# Swapping residues in a minibinder against a CarD-like/TRCF domain protein

The target surface under this binder was an exposed strand edge, flanked by hydrophobic side chains and several arginines. It belonged to a CarD-like/TRCF RNAP-interacting domain-containing protein. All structures and binding effects here, however plausible, were computed rather than measured.

Target, possibly one domain of the full protein: MSPLKSKTKLKYKSGQEIVYPLQGVGHIQNIEERPFRDGKLLYYIVYIEVSDMTIMVPVNRADELGIRAIVSKKESQKALKLIAEDYEPIPTDWKLRYQMNLDLLKKGSILDIATVVRALYHRSRIKELPILERKLYDSALNLMVSEISFSIDKSKEEVELLIMSKMEKD

Starting 67-residue minibinder: MSDTDKLYYYLIQLSYALQNSDDDEEIKKWAKKVGKLSKKFDVIVKFFNPPSSDPRDPLSFAIRKAQ

Predicted complex (target, then binder):
């Protein structure tokens, strides 16, 4: 059995759309070697369009940072089904609610993001959200819209309307 | 080495030092070099402080144009 070499095992390719937790949808612009100490490091060069940021990610750190591929159409449908479900008990203490939802966004799966959107949407219908929570809701919604837009190949406008219709009831 | 290559080199050195160095003068050295070139290119730099399973891998960092 050959010993494992430090050959690059690249999970993502140039041009591939990815999700960077909290930062949003982006893509791999390039994969570059850069000098470091007495050797070289391999970097993903990630571009996040919504913030116009270029992020230099050491390839070896991508997994621990939670970088992942855009979800499949099937997984997007699961998120859309979740957003339409009625029941979600949430704390009345807004600081606890904020931290719980921030932790979900840090985990960053599409279902985690959808859970945040659902929870804060329904809370906002009961009482106006504090400014920090409104910003968190807007961020979560934008993340969900952006990823599902890529996944099912529909405009962000169409996806936002779809999400809102699933949460709204007669 | 071009000024762009120098900026990335200094950013990588600073990203490592921020994670691993107790020497304030080392951190200041790299930060000064980064600051000079980031001002020249009119860019803003942001370092990400996620948990690291291997301290030999530097921090991720972001660059965007100042607007």
């Amino acid at each position: 059995m050959s010993p494992l070499k430090s050959k690059t095992k690249l999970k993502y390719k140039s041009g591939q759309e990815i999700v960077y937790p909290l930062q949003g949808v982006g893509h791999i612009q390039n994969i570059e070697e850069r000098p470091f100490r007495d050797g070289k490091l391999l970097y993903y060069i990630v571009y996040i369009e919504v913030s116009d940021m270029t992020i230099m990610v050491p390839v070896n750190r991508a997994d621990e940072l939670g970088i992942r591929a855009i979800v499949s159409k099937k997984e997007s449908q699961k998120a859309l089904k979740l957003i339409a479900e009625d029941y979600e008990p949430i704390p009345t203490d807004w600081k606890l609610r904020y931290q719980m939802n921030l932790d979900l966004l840090k985990k960053g799966s599409i279902l985690d993001i959808a859970t945040v959107v659902r929870a804060l949407y329904h809370r906002s219908r009961i009482k106006e959200l504090p400014i920090l929570e409104r910003k968190l809701y807007d961020s979560a919604l934008n993340l969900m819209v952006s990823e599902i837009s890529f996944s099912i190949d529909k405009s962000k406008e169409e996806v936002e309307l779809l999400i809102m219709s699933k949460m709204e009831k007669d | 080495m071009s000024d762009t290559d120098k900026l990335y080199y200094y950013l990588i050195q600073l990203s490592y030092a921020l994670q691993n160095s107790d020497d304030d003068e080392e951190i200041k050295k790299w930060a000064k070099k980064v600051g000079k070139l980031s001002k020249k290119f009119d860019v803003i730099v942001k370092f990400f402080n996620p948990p690291s399973s291997d301290p030999r891998d530097p921090l991720s960092f972001a660059i965007r144009k100042a607007q």

In the starting model, the binder's first helix lay across target R34 to R37, a loop ran past target R61, E64 and L65, and the second strand paired with the backbone of target T54 and M56. Each mutant was made from the best design so far, the parent, and compared with it.

## Y16D

Y16D probably made a worse binder. The tyrosine had rested against target F36 and R37, hydrogen-bonding to the arginine. Aspartate kept the F36 contact and formed a salt bridge with R37. Elsewhere, binder Y9 left target P35, and binder D57 gained a hydrogen bond to target N60. The new bonds may not have repaid the lost packing in this parent, which was kept.

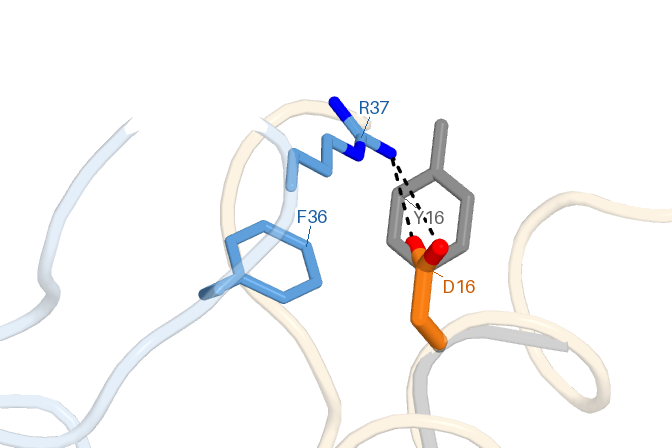
Y16D beside target F36 and R37, with the old side chain gray, the new one orange and target residues blue. Dashes in these pictures mark polar contacts in a single prediction; the text follows the consensus of the predictions, so the two can differ.

## I12Y, D57P, L59V and I63F

Set against the parent, this mutant was predicted to be a far weaker binder. Binder I12 had nestled among target R34, F36 and Y43, binder D57 and L59 had been near target R61, and binder I63 had paired with target T54. The mutant could not be placed reliably. Crowding at position 12 was one possible cause, but no swap was isolated.

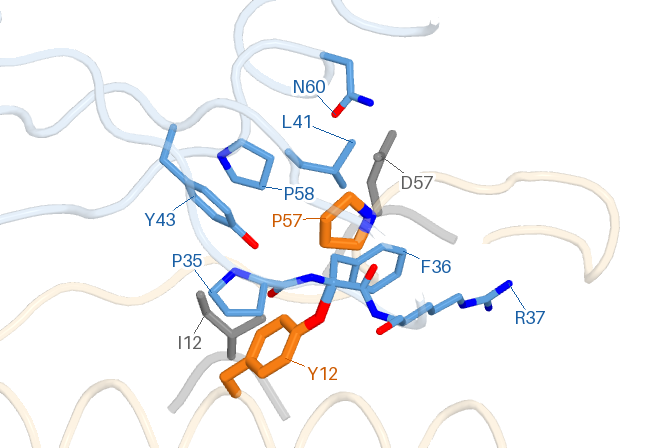
I12Y and D57P, with target F36, Y43, P58 and N60.

## F61Y

F61Y brought a steep decline in predicted affinity. Binder F61 had both paired with the backbone of target M56 and packed against that residue. No dependable complex emerged with tyrosine, perhaps because its hydroxyl was poorly accommodated in a greasy contact.

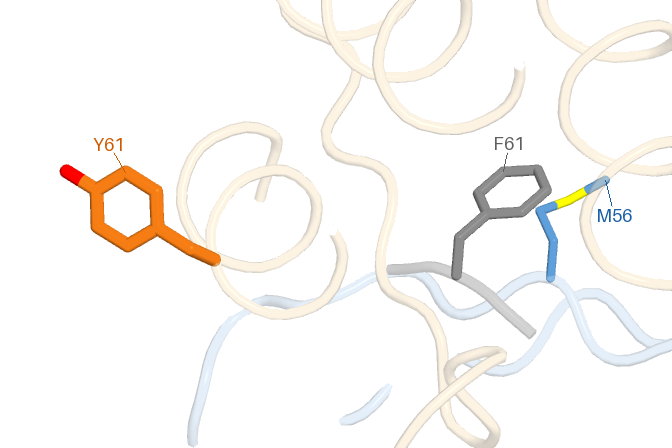
F61Y in an overlay, with target M56.

## Y8K

Y8K weakened the computed affinity. Like the tyrosine, lysine lay against target R34 and M56. It added a salt bridge to target E32 but put a positive charge beside target R34, and that repulsion or the missing ring may have outweighed the gain. Binder Y9 also lost target P35, while binder D57 picked up target N60.

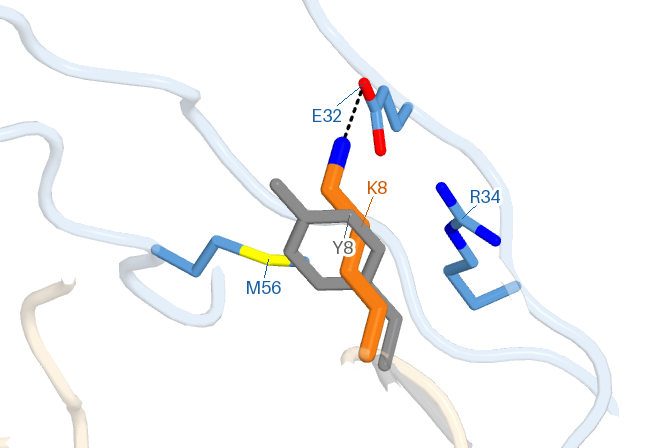
Y8K with target E32, R34 and M56.

## F48L

The swap was F48L, and the modelled hold became much looser. Phenylalanine had leaned on target Q23 and I55, whereas leucine only grazed target D52 and T54. The binder shifted, and its A62 came off target I55. Being hydrophobic was apparently not enough here without the ring's size and shape.

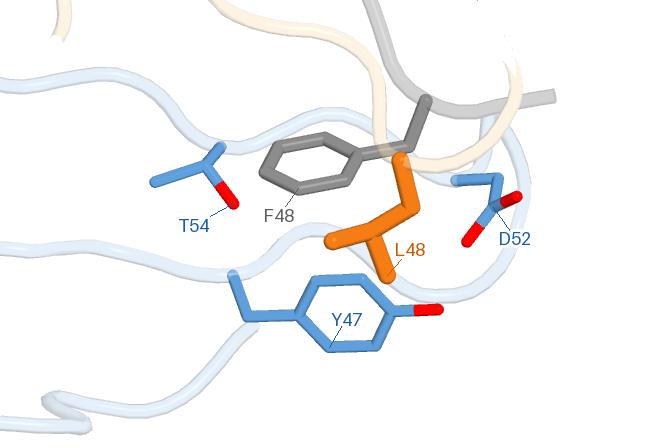
F48L in an overlay, with target Y47, D52 and T54.

## Y16L, F48Y, S60R and R64L

With these swaps, the predicted hold loosened greatly, and no trustworthy arrangement was found. They altered side chains that had contacted target F36, R37, Q23, I55 and M53, and put an arginine where binder S60 had brushed target R61. Repulsion there was plausible, but could not be separated from the other changes.

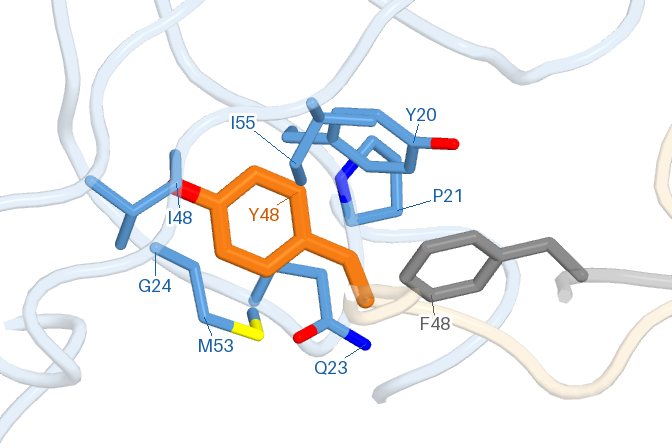
F48Y in an overlay, with target Y20, Q23, M53 and I55.

## S60P

S60P probably made a better binder. Serine had only skimmed the surface, while proline settled against target P58, R61 and L65. Its ring supplied nonpolar surface and may also have stiffened the loop in a useful shape. This mutant became the parent.

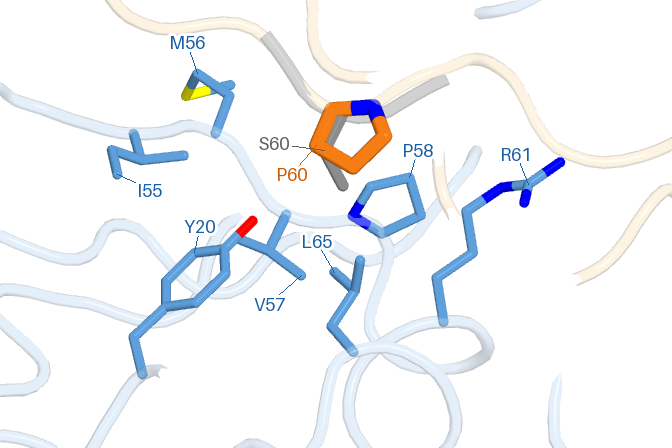
S60P with target V57, P58, R61 and L65.

## Y9L, Y16D, P51D and F61W

Compared with the new parent, this mutant was a much weaker binder in the prediction. Binder positions 9 and 51 lost their faint contacts, and D16 bridged to target R37. Binder W61 kept both the pairing and the packing with target M56, but binder Y8 lost that methionine. The larger ring may have displaced it, though any of the swaps could have contributed.

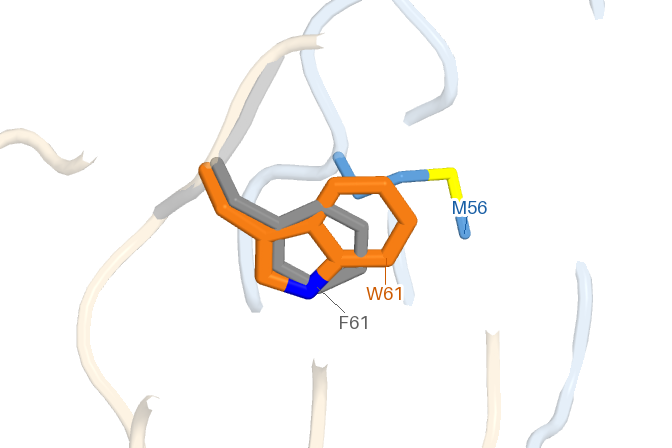
F61W with target M56.

## D5F, F48Y, P51S and R56Y

Computed affinity fell far below the parent's with these swaps. The binder docked differently, with its position 5 trading a salt bridge to target R34 for packing against target L22 and K106. The other swapped residues made no lasting contact, so position 48 no longer held target Q23 and I55.

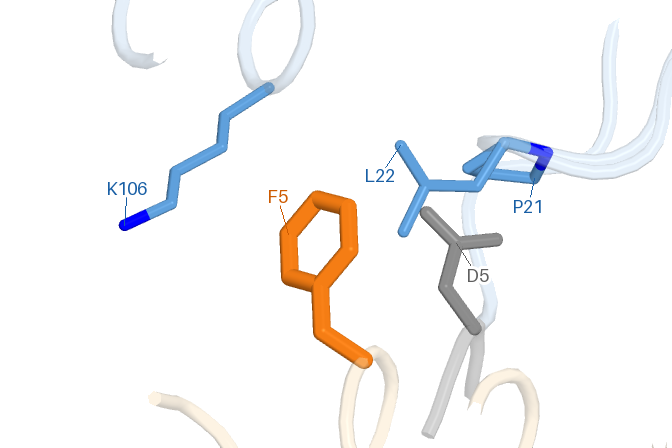
D5F in an overlay, with target P21, L22 and K106.

## Y8F

Y8F sharply weakened predicted affinity and left the binder's placement uncertain. Tyrosine had packed against target R34 and M56, which phenylalanine should also manage. The contacts did not explain why losing the hydroxyl cost so much.

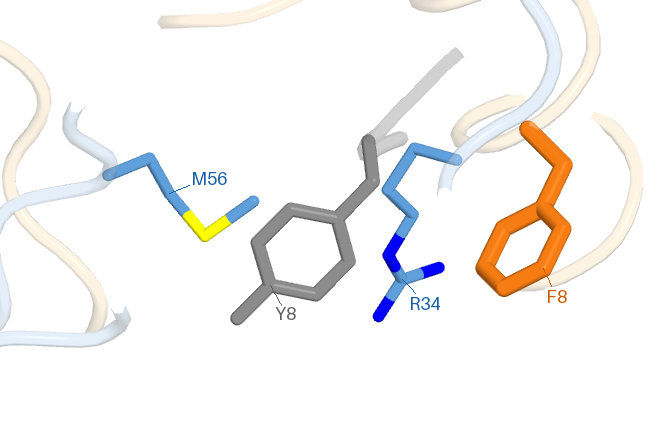
Y8F in an overlay, with target R34 and M56.

## Y16D on the S60P parent

This time Y16D left the modelled hold about the same. Aspartate again kept target F36 and exchanged the packing and hydrogen bond at target R37 for a salt bridge, while binder P60 lost its packing against target R61. The swap's cost seemed to depend on the surrounding sequence. The parent stayed.

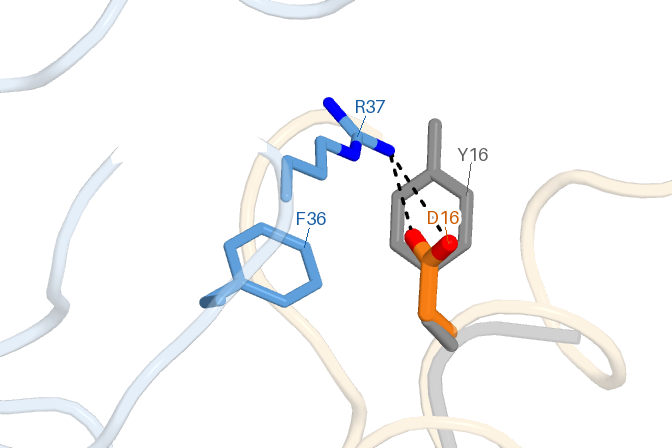
Y16D with target F36 and R37.

## Y16D, Q19D, K28E and P55N

With these swaps, the predicted hold tightened. Binder D16 bridged to target R37, and D19 replaced glutamine's hydrogen bond to target R61 with a salt bridge. Where binder P55 had made no steady contact, N55 hydrogen-bonded to the backbone of target N60, packed against target R61 and bonded to it through its own backbone. Binder position 28 stayed off the interface.

Nearby, binder S53 gained a hydrogen bond to target E64, and binder D57 moved its packing from target R61 to target P58, which binder P60 released. Better charge matching and a more engaged loop were likely contributors, though no single swap could be credited. All four were carried forward.

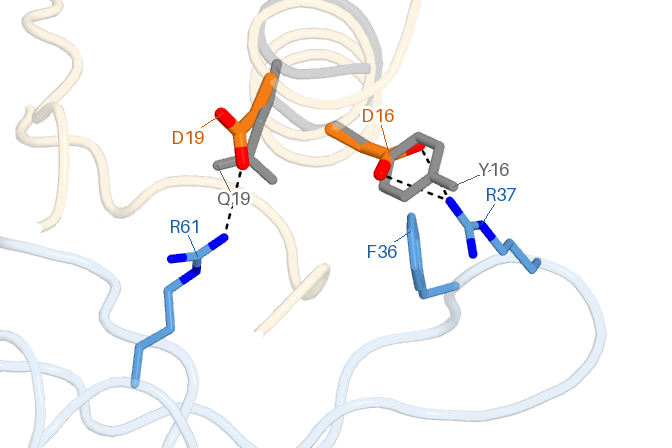
Y16D and Q19D with target F36, R37 and R61.

## Y8W, F48Y, F61Y and A62I

This mutant was expected to be a far worse binder. It sat in a different orientation, with binder W8 against target Y20, P21, Q23 and I55 rather than R34 and M56. Binder Y48 scarcely reached target D52, and positions 61 and 62 lost steady contact. The new tryptophan contacts apparently could not make up for the lost packing and the pairing with target M56.

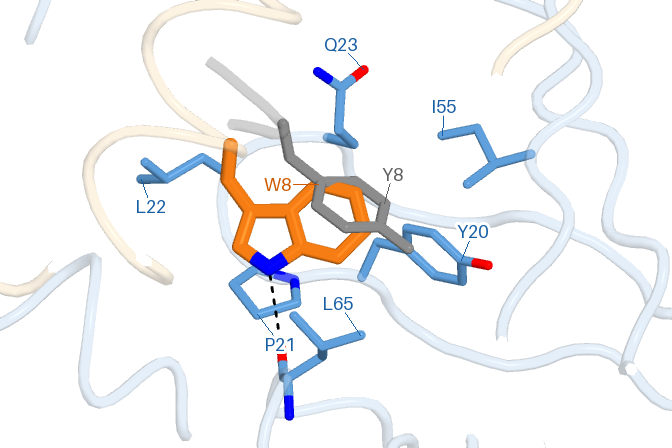
Y8W in an overlay, with target Y20, P21, Q23 and I55.

## I12W, N55Q, P58I and A62L

Next to the parent, this mutant was predicted to bind far more weakly, and it had no convincing bound position. Every swap enlarged a residue already in contact, including binder I12 and P58 beside target F36, and binder A62 beside target M53. Overfilling was a reasonable guess.

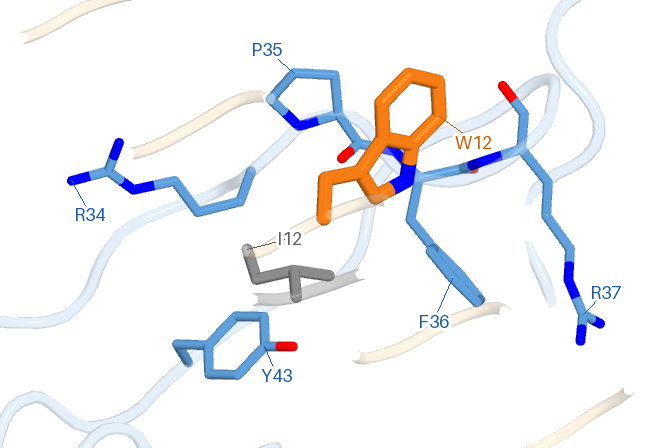
I12W in an overlay, with target R34, F36 and Y43.

## P58R

P58R caused a large drop in predicted affinity. The binder's proline had sat against target F36 and L41, with its backbone hydrogen-bonded to target R61. Arginine found no stable partner, and the binder docked another way. A long cation was probably ill suited to a hydrophobic patch bordered by arginine.

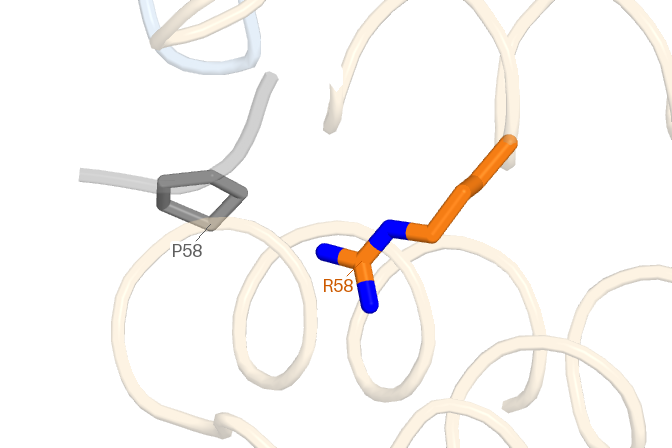
P58R in an overlay, with no target residue drawn.

## D16R

D16R greatly weakened the modelled affinity. Contact with target F36 survived, but the salt bridge to target R37 gave way to two neighbouring positive charges, the likeliest cause. Binder P60 also slipped off target R61. New contacts from binder Q13 to target F36 and binder D57 to target N60 did not compensate.

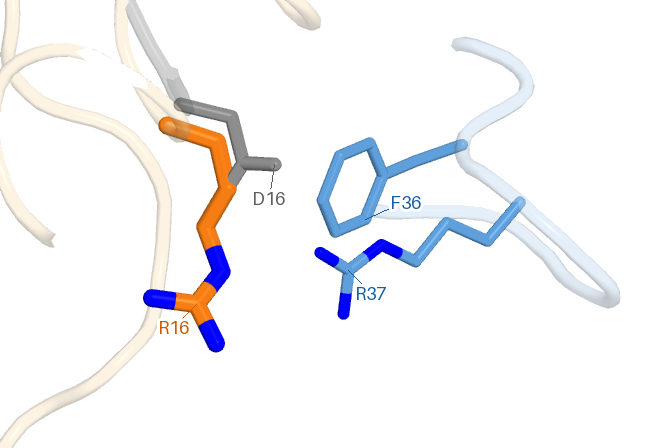
D16R with target F36 and R37.

## D16Y, N55D, D57A and R64K

The computed effect of these swaps was a much looser hold. Binder Y16 packed against target F36 and R37 without the salt bridge, and binder D55 lost asparagine's hydrogen bonds to target N60 and R61. Binder A57 kept its backbone bond to target R61, while position 64 exchanged target M53 for the backbone of target S51. The lost polar contacts may have mattered, but packing also changed elsewhere.

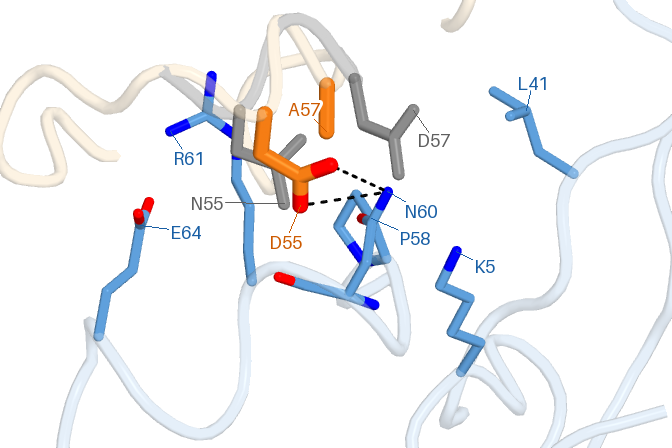
D57A and N55D with target P58, N60, R61 and E64.

## The resulting design

The best design overall carried S60P together with Y16D, Q19D, K28E and P55N. It was predicted to bind better than the start, with a confidently modelled interface.

Final sequence: MSDTDKLYYYLIQLSDALDNSDDDEEIEKWAKKVGKLSKKFDVIVKFFNPPSSDNRDPLPFAIRKAQ

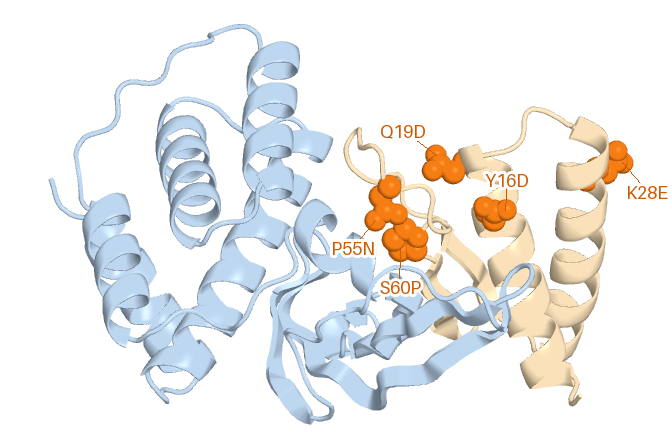
The final complex, with the target pale blue, the binder pale orange and side chains that differ from the start as orange spheres.

## What this target wants

The predictions favored keeping the backbone pairing of binder F61 and I63 with target M56 and T54, along with specific packing side chains: tyrosine at binder position 8, phenylalanine at 48 and 61, and proline at 58. Binder I12 also sat in this core, though it was only changed alongside other residues.

Around the core, they favored proline at binder position 60 and, as part of a group, aspartates at 16 and 19 facing target R37 and R61, with asparagine at 55. Binder D5 supplied another acid, opposite target R34. Aspartate at 16 gave no gain alone.

They disfavored positive charges near the target's arginines, at binder positions 8, 16 and 58, and combinations that added bulk to existing contacts. Even conservative core swaps were best avoided, since Y8F, F48L and F61Y each carried a large predicted cost.